Reading an antibody interface one mutation at a time

The target is a Roadblock/LAMTOR2 domain-containing protein from Deinococcus.

Target sequence: MIGPLLEVRGIRHAALLDADGHVVTSAGIGADQAAQLGVLVASARAVIASLRSATGASAWTELMLDVAGGPLLLTPHGDQVLLAAFDDVSSLGRVRFAVRRLLGKA

Starting antibody Fv, with VH and VL each numbered sequentially: VH: QVQLQESGPGLVKPSQTLSLTCSFSGFSLTNFDYAVGWIRQPSGKGLEWLAHILYDDKAYYNPSLKSRLTISKDTSKNQVSLKITSVTAADTAVYFCARINFEYNNLDSWGQGTLVTVSS VL: DIQMTQSTSSLSASVGDRVTITCRASQSTLDPLNWYQQKPGKAVKLLIYWDNVLESGVPSRFSGSGSGTDYTLTISSLQQEDFATYFCQQEYKNSWTFGQGTKLEIK

Structure prediction before any mutation:
């Protein structure tokens, strides 16, 4: 359940996406708009896979994108990815804290 | 590795402008993960955040002091400066600069502080 | 705006004691709470961030707990070097607010 992320100051919306890029659940965003995030996450997975192959890394913990529409934090959760869209890079620590607490990470 | 050092006048007369400089190393304000802020501590009292400045010169000020504060930076010199206008004895304090780490939402490296006394 | 209250301004303890320092936020913000240590003549040191995560190099006898409005810093077995002033802190709307501090003194 990702709805509580909307109470975090600075988070605009969030989505949980499966391994195929389909929206499992979303908060603060409509289903059609959330489906567009699936394309973004699929592209991010491809980039992450390439970087893991090139570096020999066995896993990834997060990806932060600072883009024109506002920053995005992508966090793996099993085969799924949690995406949080937020207002500004200065909120990253607050957003990361909230996401990790929601997912039961340290 | 990460180091911050404050530089200031030591003694300032009432009604004058207090100017402080923070020189730092081990990071750069071209990295938007970081900002530099100023915190002060009057003798025997707590810590009071004054201001901080981001990579793009966006600045935030303590609302109670905002009209008297100006923060600026010189990214190429790794320096951040604070001015406080119209000082009084209430501005006597140790002044610290510190690195804000937006990745964790904390103040993860501090200078040693510099004492500024406002006295006639 | 948020206020951070440390109700105890000074606390006396002996080496080996278990010490608990409390901090109350005036409202629950869902923001992380941090703890700092200040010794005379030294830079302020980050001890704990995100409520309960130890900063690198901080001894395991330090721990943080709490959520919402009520937070604690615990030192499980006090050492000579732990006598200092401890501050809690939260950021809220780009304002960085500290508790007034708790001075830990030798009894």
């Amino acid at each position: 359940m990702i709805g509580p992320l909307l109470e975090v100051r600075g988070i605009r919306h969030a989505a949980l996406l499966d391994a195929d890029g389909h929206v499992v659940t979303s908060a603060g965003i409509g289903a059609d708009q959330a489906a567009q995030l699936g394309v973004l996450v699929a592209s991010a997975r491809a980039v992450i896979a390439s970087l893991r192959s090139a570096t020999g890394a066995s896993a990834w913990t997060e990806l932060m994108l600072d883009v024109a529409g506002g920053p995005l934090l992508l966090t793996p959760h099993g085969d799924q990815v949690l995406l949080a869209a937020f207002d500004d890079v200065s909120s990253l620590g607050r957003v990361r804290f909230a996401v990790r607490r929601l997912l039961g990470k340290a | 590795q990460v180091q911050l050092q404050e530089s200031g006048p030591g003694l300032v007369k009432p009604s004058q402008t207090l100017s402080l400089t923070c020189s730092f190393s081990g990071f750069s304000l071209t990295n938007f993960d970081y900002a530099v802020g100023w915190i002060r501590q009057p003798s025997g009292k707590g810590l009071e955040w004054l201001a901080h400045i981001l990579y793009d010169d966006k600045a935030y000020y303590n609302p109670s002091l905002k009209s008297r504060l100006t923060i600026s930076k010189d990214t190429s010199k790794n320096q951040v400066s604070l001015k406080i206008t119209s000082v009084t004895a209430a501005d006597t304090a140790v002044y610290f600069c510190a690195r804000i780490n937006f990745e964790y939402n904390n103040l993860d490296s501090w200078g040693q502080g510099t004492l500024v006394t406002v006295s006639s | 705006d948020i206020q951070m209250t440390q109700s105890t301004s000074s606390l006396s303890a002996s080496v080996g004691d278990r010490v608990t320092i409390t901090c109350r936020a005036s409202q629950s913000t869902l923001d992380p709470l941090n703890w700092y240590q200040q010794k005379p003549g030294k830079a302020v040191k980050l001890l704990i961030y995100w409520d309960n995560v130890l900063e690198s190099g901080v001894p395991s006898r330090f721990s943080g707990s709490g959520s919402g409005t009520d937070y604690t810093l615990t030192i499980s077995s006090l050492q000579q070097e732990d006598f200092a002033t401890y501050f809690c802190q939260q950021e809220y709307k780009n304002s960085w607010t500290f508790g007034q501090g708790t001075k830990l003194e030798i009894k």

Every structure and every change in binding described here comes from prediction, not measurement.

Problem: If VL P32M, in CDR-L1, were the only difference from the starting sequence, would binding remain the same?

Solution: No, it is predicted to decrease. Neither antibody can be placed on the target with confidence, so contacts cannot explain why flexible methionine does worse than rigid proline. The start remains the parent sequence, meaning the best design so far, from which each mutant is made.

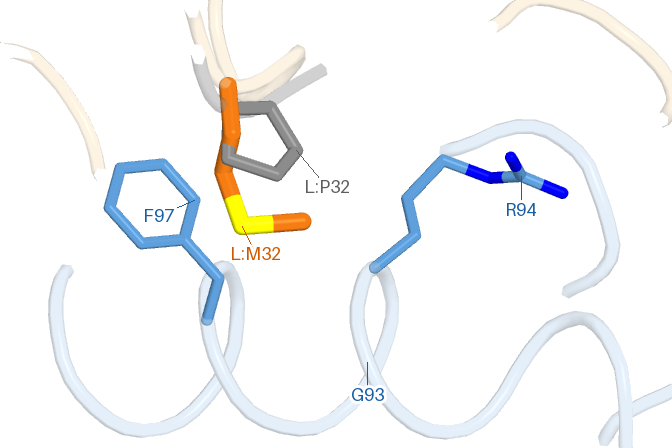
VL P32M, with the old side chain in gray, the new one in orange and target residues G93, R94 and F97 in blue. Only one of the repeated predictions is pictured each time, with dashes for its possible hydrogen bonds; the text goes by what most predictions agree on, which may be fewer bonds.

Problem: Predict the outcome of VL D31W, in CDR-L1, on complex formation with the target.

Solution: Complex formation is predicted to be disfavoured. A small acid gives way to a bulky aromatic, but without a reliable model of either complex, the effects of size and charge cannot be separated. The mutation is dropped.

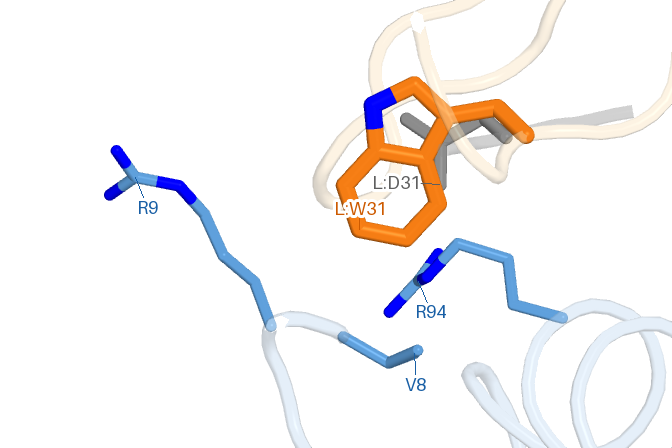
VL D31W with target residues V8, R9 and R94.

Problem: Would the VL D31V mutant bind the target more weakly than the parent sequence, or more strongly?

Solution: More weakly, according to the prediction. Again there is no trustworthy binding geometry. Valine is much smaller than tryptophan and also loses, which suggests that removing the aspartate is itself costly. VL D31 stays.

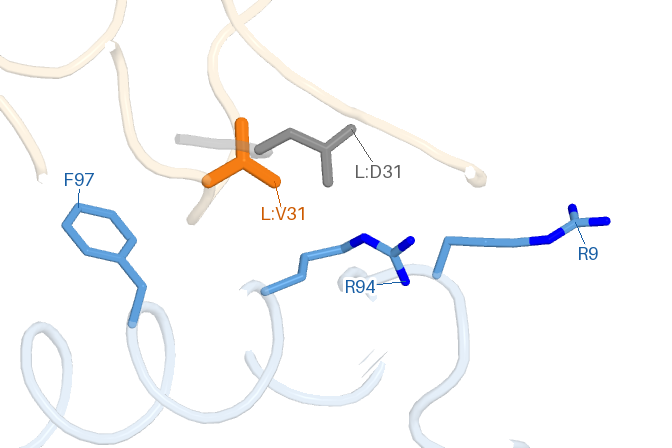
VL D31V with target residues R9, R94 and F97.

Problem: With VL N52D, in CDR-L2, does the antibody become less sticky toward the target?

Solution: No, it is predicted to become stickier. Where the parent sequence has no well-defined placement, the mutant settles into one, with VL D52 forming a salt bridge to R100 on a target helix. Asparagine and aspartate are nearly the same shape, so the new negative charge is the likely cause. This mutant becomes the parent sequence.

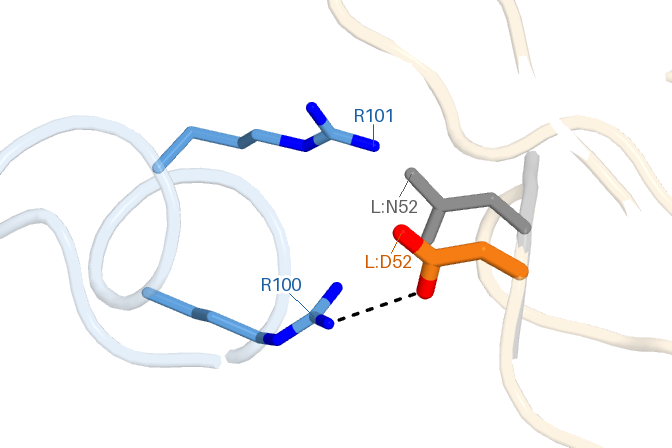
VL N52D with target residues R100 and R101.

Problem: If VH Y104Q, in CDR-H3, were the only difference from the parent sequence, would binding remain the same?

Solution: No, it is expected to decrease. The tyrosine only grazes target G93 and R96, yet with glutamine the complex can no longer be modelled confidently. Such light contact does little to explain the loss. The tyrosine is kept.

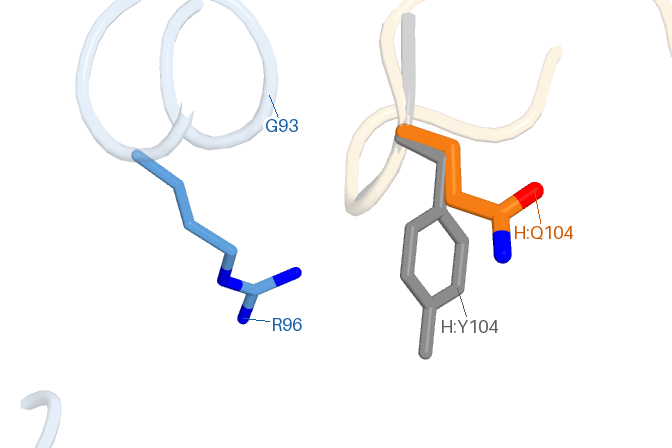
VH Y104Q with target residues G93 and R96.

Problem: Predict the effect of VH E103S, in CDR-H3, on complex formation.

Solution: Complex formation is predicted to be strongly favoured. Both residues hydrogen-bond to target R96 through their backbone, so the differences lie elsewhere: VH Y104 now rests against target R96, while VL D31 loses its packing against target R94. The smaller serine may let the loop sit more snugly on the helix. VH E103S is carried forward.

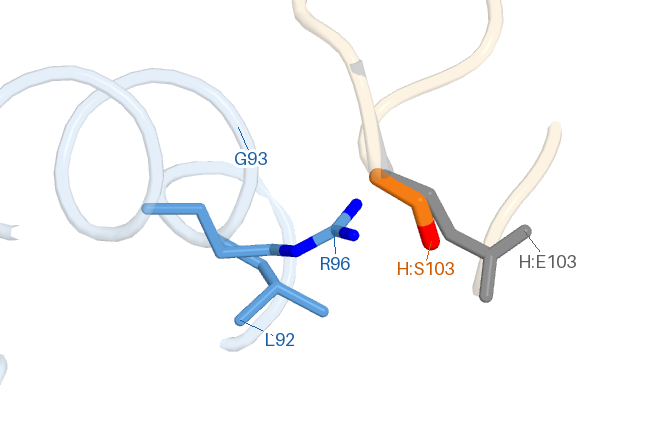
VH E103S with target residues L92, G93 and R96.

Problem: Would the VL W50Y mutant, altered in CDR-L2, bind more weakly than the parent sequence, or more strongly?

Solution: Much more weakly, the prediction says. The tryptophan lies against target R96, F97 and R100, and with tyrosine the antibody's placement becomes uncertain. A broad indole suits both a phenyl ring and the long side chains of arginines, and tyrosine is probably too small to cover the same patch. VL W50 stays.

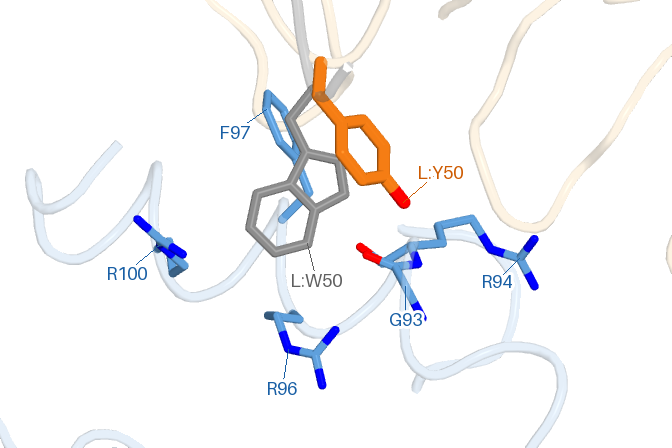
VL W50Y with target residues G93, R94, R96, F97 and R100.

Problem: With VL P32L, does the antibody become less sticky toward the target?

Solution: Yes, it is predicted to be far less sticky. The proline sits against target F97, whereas the leucine mutant has no dependable bound structure. Methionine and leucine are both hydrophobic and both lose, so proline's compact shape or its restraint on the backbone probably matters here. It is retained.

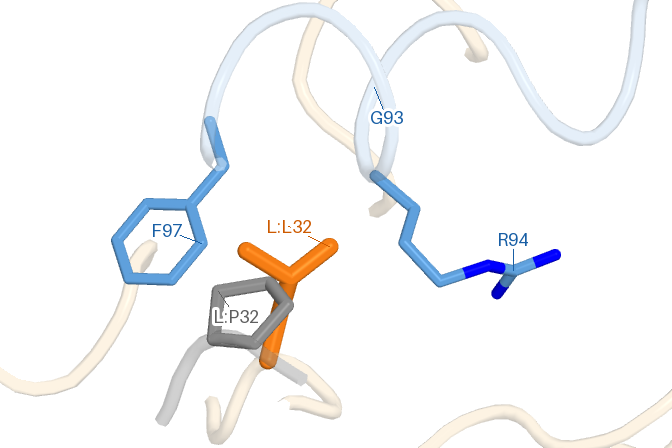
VL P32L with target residues G93, R94 and F97.

Problem: If VH F32R, in CDR-H1, were the only change to the parent sequence, would binding remain the same?

Solution: No, it is predicted to increase. Phenylalanine makes nonpolar contact with target M64 and V89. Arginine gives up M64 but keeps V89, and forms salt bridges with the target's loop residues D66 and D88. Its hydrocarbon stem and charged tip appear to suit a nonpolar spot bordered by acids. The mutation joins the parent sequence.

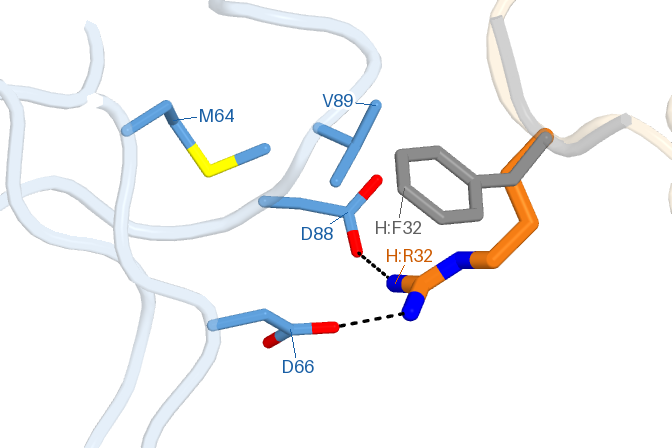
VH F32R with target residues M64, D66, D88 and V89.

Problem: Predict the outcome of VL D31E on complex formation with the target.

Solution: Complex formation is predicted to be strongly disfavoured. The aspartate forms salt bridges with target R9 and R94. Glutamate instead makes a backbone hydrogen bond to target R101, and the whole antibody shifts. VH D33 gains a hydrogen bond to target S90, and VH F102 gains contact with target R9 and a backbone hydrogen bond to R94, but VH R32 loses its hold on target D66, D88 and V89. The charge is unchanged, so the extra length seems to be at fault. Aspartate stays.

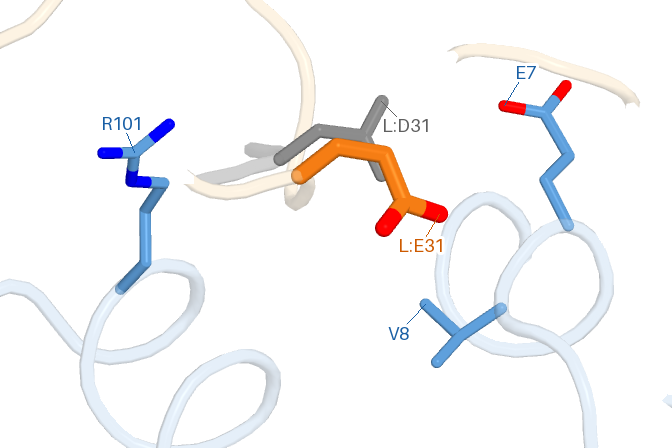
VL D31E with target residues E7, V8 and R101, the old antibody overlaid on the new pose.

Problem: Would the VH D33L mutant, altered in CDR-H1, bind more weakly than the parent sequence, or more strongly?

Solution: More strongly, by prediction. Aspartate hardly reaches target V89, while leucine nestles against both V89 and L92. Matching this hydrophobic stretch of helix apparently outweighs the loss of a backbone hydrogen bond from VL W50 and a salt bridge from VL D52, both to target R101. VH D33L is carried forward.

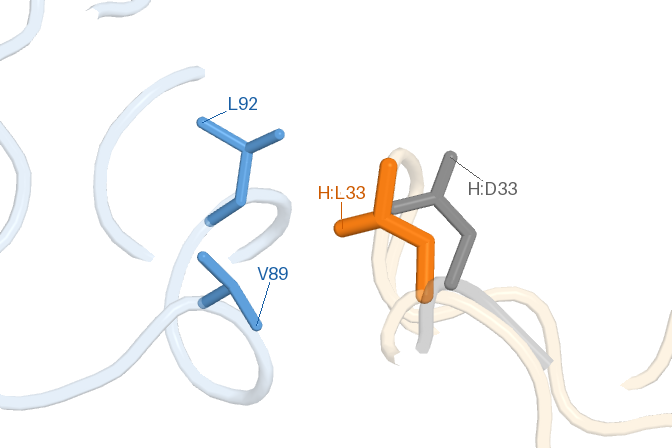
VH D33L with target residues V89 and L92.

Problem: With VL L30Y, in CDR-L1, does the antibody become less sticky toward the target?

Solution: No, it is predicted to be about equally sticky. Leucine leans on target E7 and V8. Tyrosine keeps the E7 contact, adds a hydrogen bond to it, and trades V8 for target R101. The gains and losses seem to cancel, and the parent sequence is unchanged.

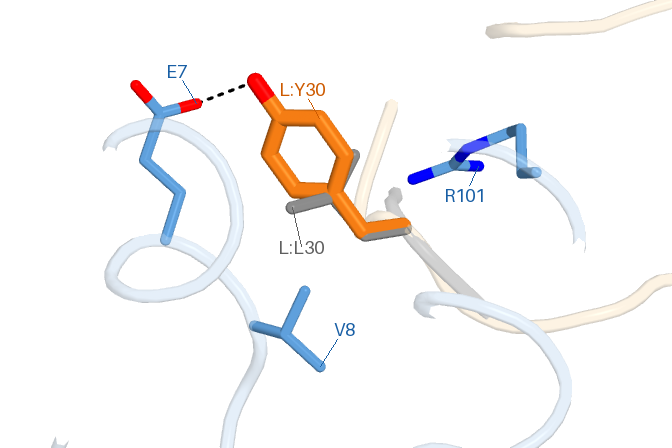
VL L30Y with target residues E7, V8 and R101.

Problem: If VL L30N were the only difference from the parent sequence, would binding remain the same?

Solution: Yes, it is expected to stay roughly the same. Asparagine still touches target V8 and replaces leucine's packing against target E7 with a hydrogen bond to that residue's backbone. The position appears tolerant because quite different side chains each find a partner. Leucine is kept.

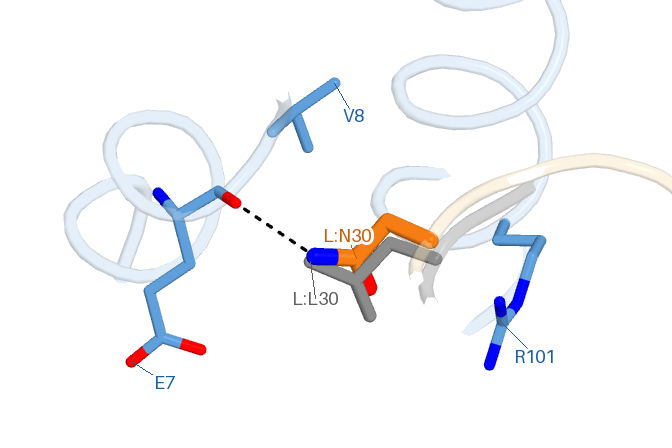
VL L30N with target residues E7, V8 and R101.

Problem: Predict the effect of VH Y104Q on complex formation, this time in the current parent sequence.

Solution: It is predicted to leave complex formation essentially unaffected. Tyrosine lies along target R96, and glutamine only brushes G93 and R96. The same mutation is harmful before VH E103S, F32R and D33L are added, so an interface with more support elsewhere may depend less on this ring. With nothing gained, tyrosine stays.

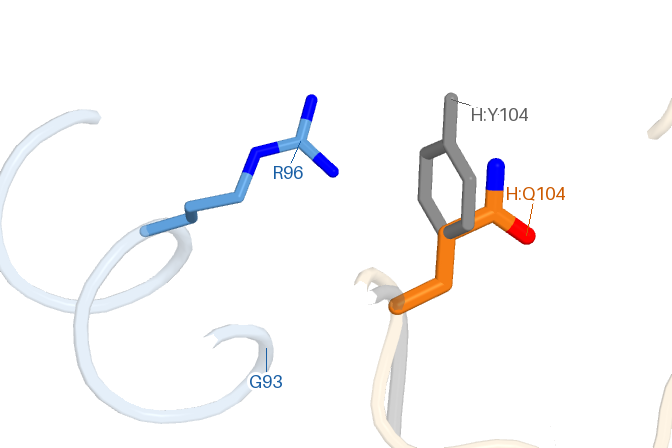
VH Y104Q with target residues G93 and R96.

Problem: Would the VL W50L mutant bind more weakly than the parent sequence, or more strongly?

Solution: Far more weakly, as modelled. Leucine keeps the contact with target F97 and makes a backbone hydrogen bond to R100, but loses tryptophan's packing against R96 and R100. Hydrophobic character alone seems insufficient without the breadth to reach the arginines. The mutant is set aside.

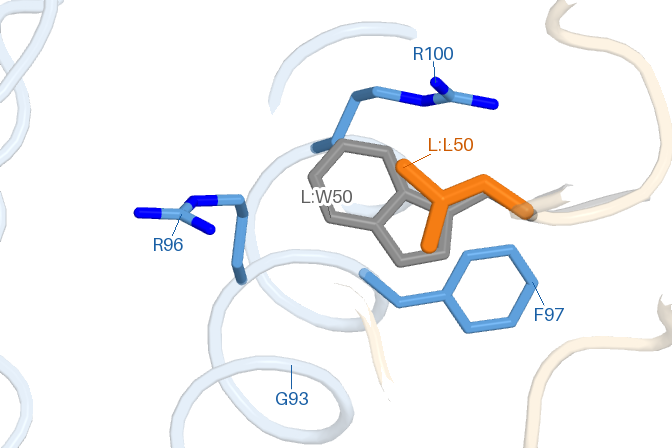
VL W50L with target residues G93, R96, F97 and R100.

Problem: With VL W50H, does the antibody become less sticky toward the target?

Solution: Yes, it is predicted to be less sticky. Like leucine, histidine touches target F97 and hydrogen-bonds through its backbone to R100, without tryptophan's packing on the arginines. Together with the tyrosine result, this suggests that a smaller aromatic ring cannot stand in for the indole. Tryptophan remains.

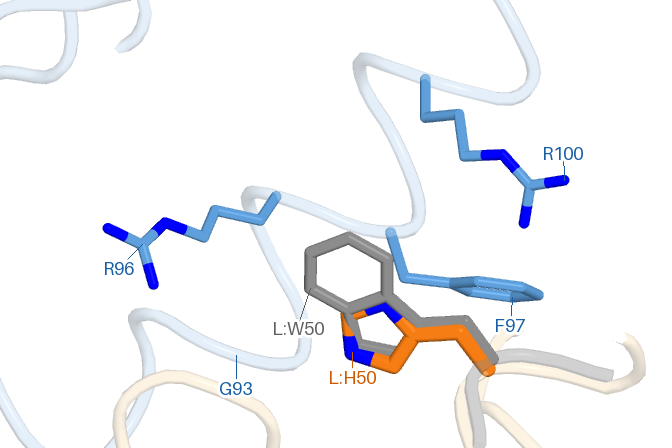
VL W50H with target residues G93, R96, F97 and R100.

Problem: If VH R32P were the only change to the parent sequence, would binding remain the same?

Solution: Yes, computed binding is about the same. In this parent sequence, arginine touches target V89 and pairs with D66, though no longer with D88. Proline keeps only the V89 contact, so the salt bridge appears dispensable here. Proline might compensate by stiffening the loop, but the contacts do not settle the matter. Arginine is retained.

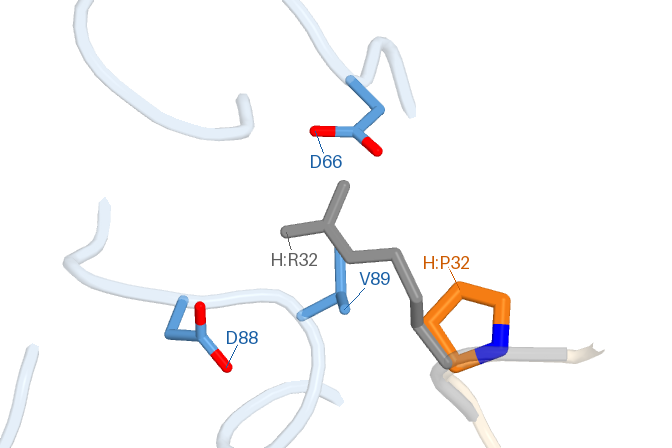
VH R32P with target residues D66, D88 and V89.

Problem: Predict the outcome of VL K93R, in CDR-L3, on complex formation with the target.

Solution: Complex formation is predicted to be largely unaffected. Lysine and arginine both lie against target R9, and exchanging one long, positive side chain for another probably offers that residue nothing new. The parent sequence stands.

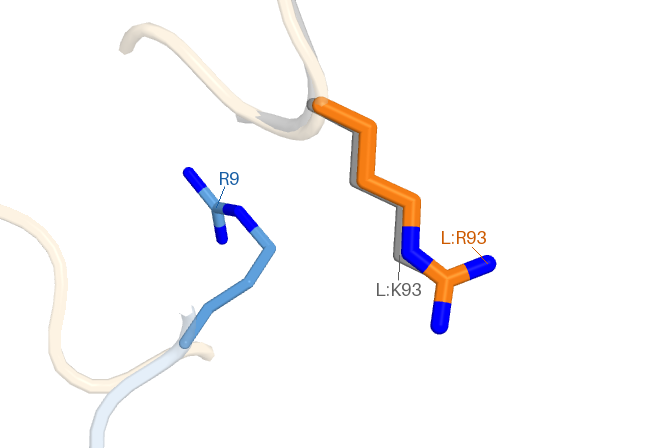
VL K93R with target residue R9.

The best design of the series carries VL N52D with VH F32R, D33L and E103S. It has a confidently modelled interface and is predicted to bind far better than the start.

Final sequence: VH: QVQLQESGPGLVKPSQTLSLTCSFSGFSLTNRLYAVGWIRQPSGKGLEWLAHILYDDKAYYNPSLKSRLTISKDTSKNQVSLKITSVTAADTAVYFCARINFSYNNLDSWGQGTLVTVSS VL: DIQMTQSTSSLSASVGDRVTITCRASQSTLDPLNWYQQKPGKAVKLLIYWDDVLESGVPSRFSGSGSGTDYTLTISSLQQEDFATYFCQQEYKNSWTFGQGTKLEIK

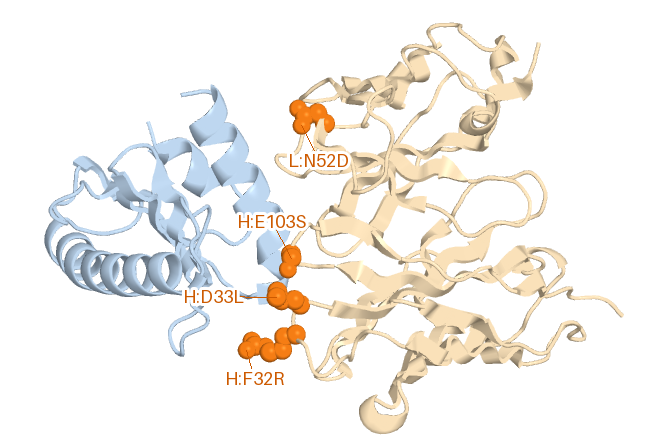
The whole final complex, with the target in pale blue, the antibody in pale orange and the side chains that differ from the start as orange spheres.

So what does this target want from a binder? Much of the site is rich in arginine, and the predictions favor well-placed acids on VL: D52 facing target R100, and D31 facing target R9. VL E91 also pairs with target R9 and R94, although no mutant tests it. Around target F97 they favor a compact proline at VL 32 and a tryptophan at VL 50, broad enough to reach target R96 and R100 as well.

On VH, the predictions favor leucine over an acid at position 33, against target V89 and L92, and a small serine over glutamate at 103, where the backbone makes the bond to target R96. Arginine at VH 32 improves on phenylalanine, though proline does about as well in the final background. There is similar latitude at VL 30, between lysine and arginine at VL 93, and at VH 104 once the other mutations are in place.

The changes to avoid, on these predictions, are shrinking VL W50, swapping VL P32 for a larger hydrophobic residue, and replacing VL D31, even with a glutamate of the same charge.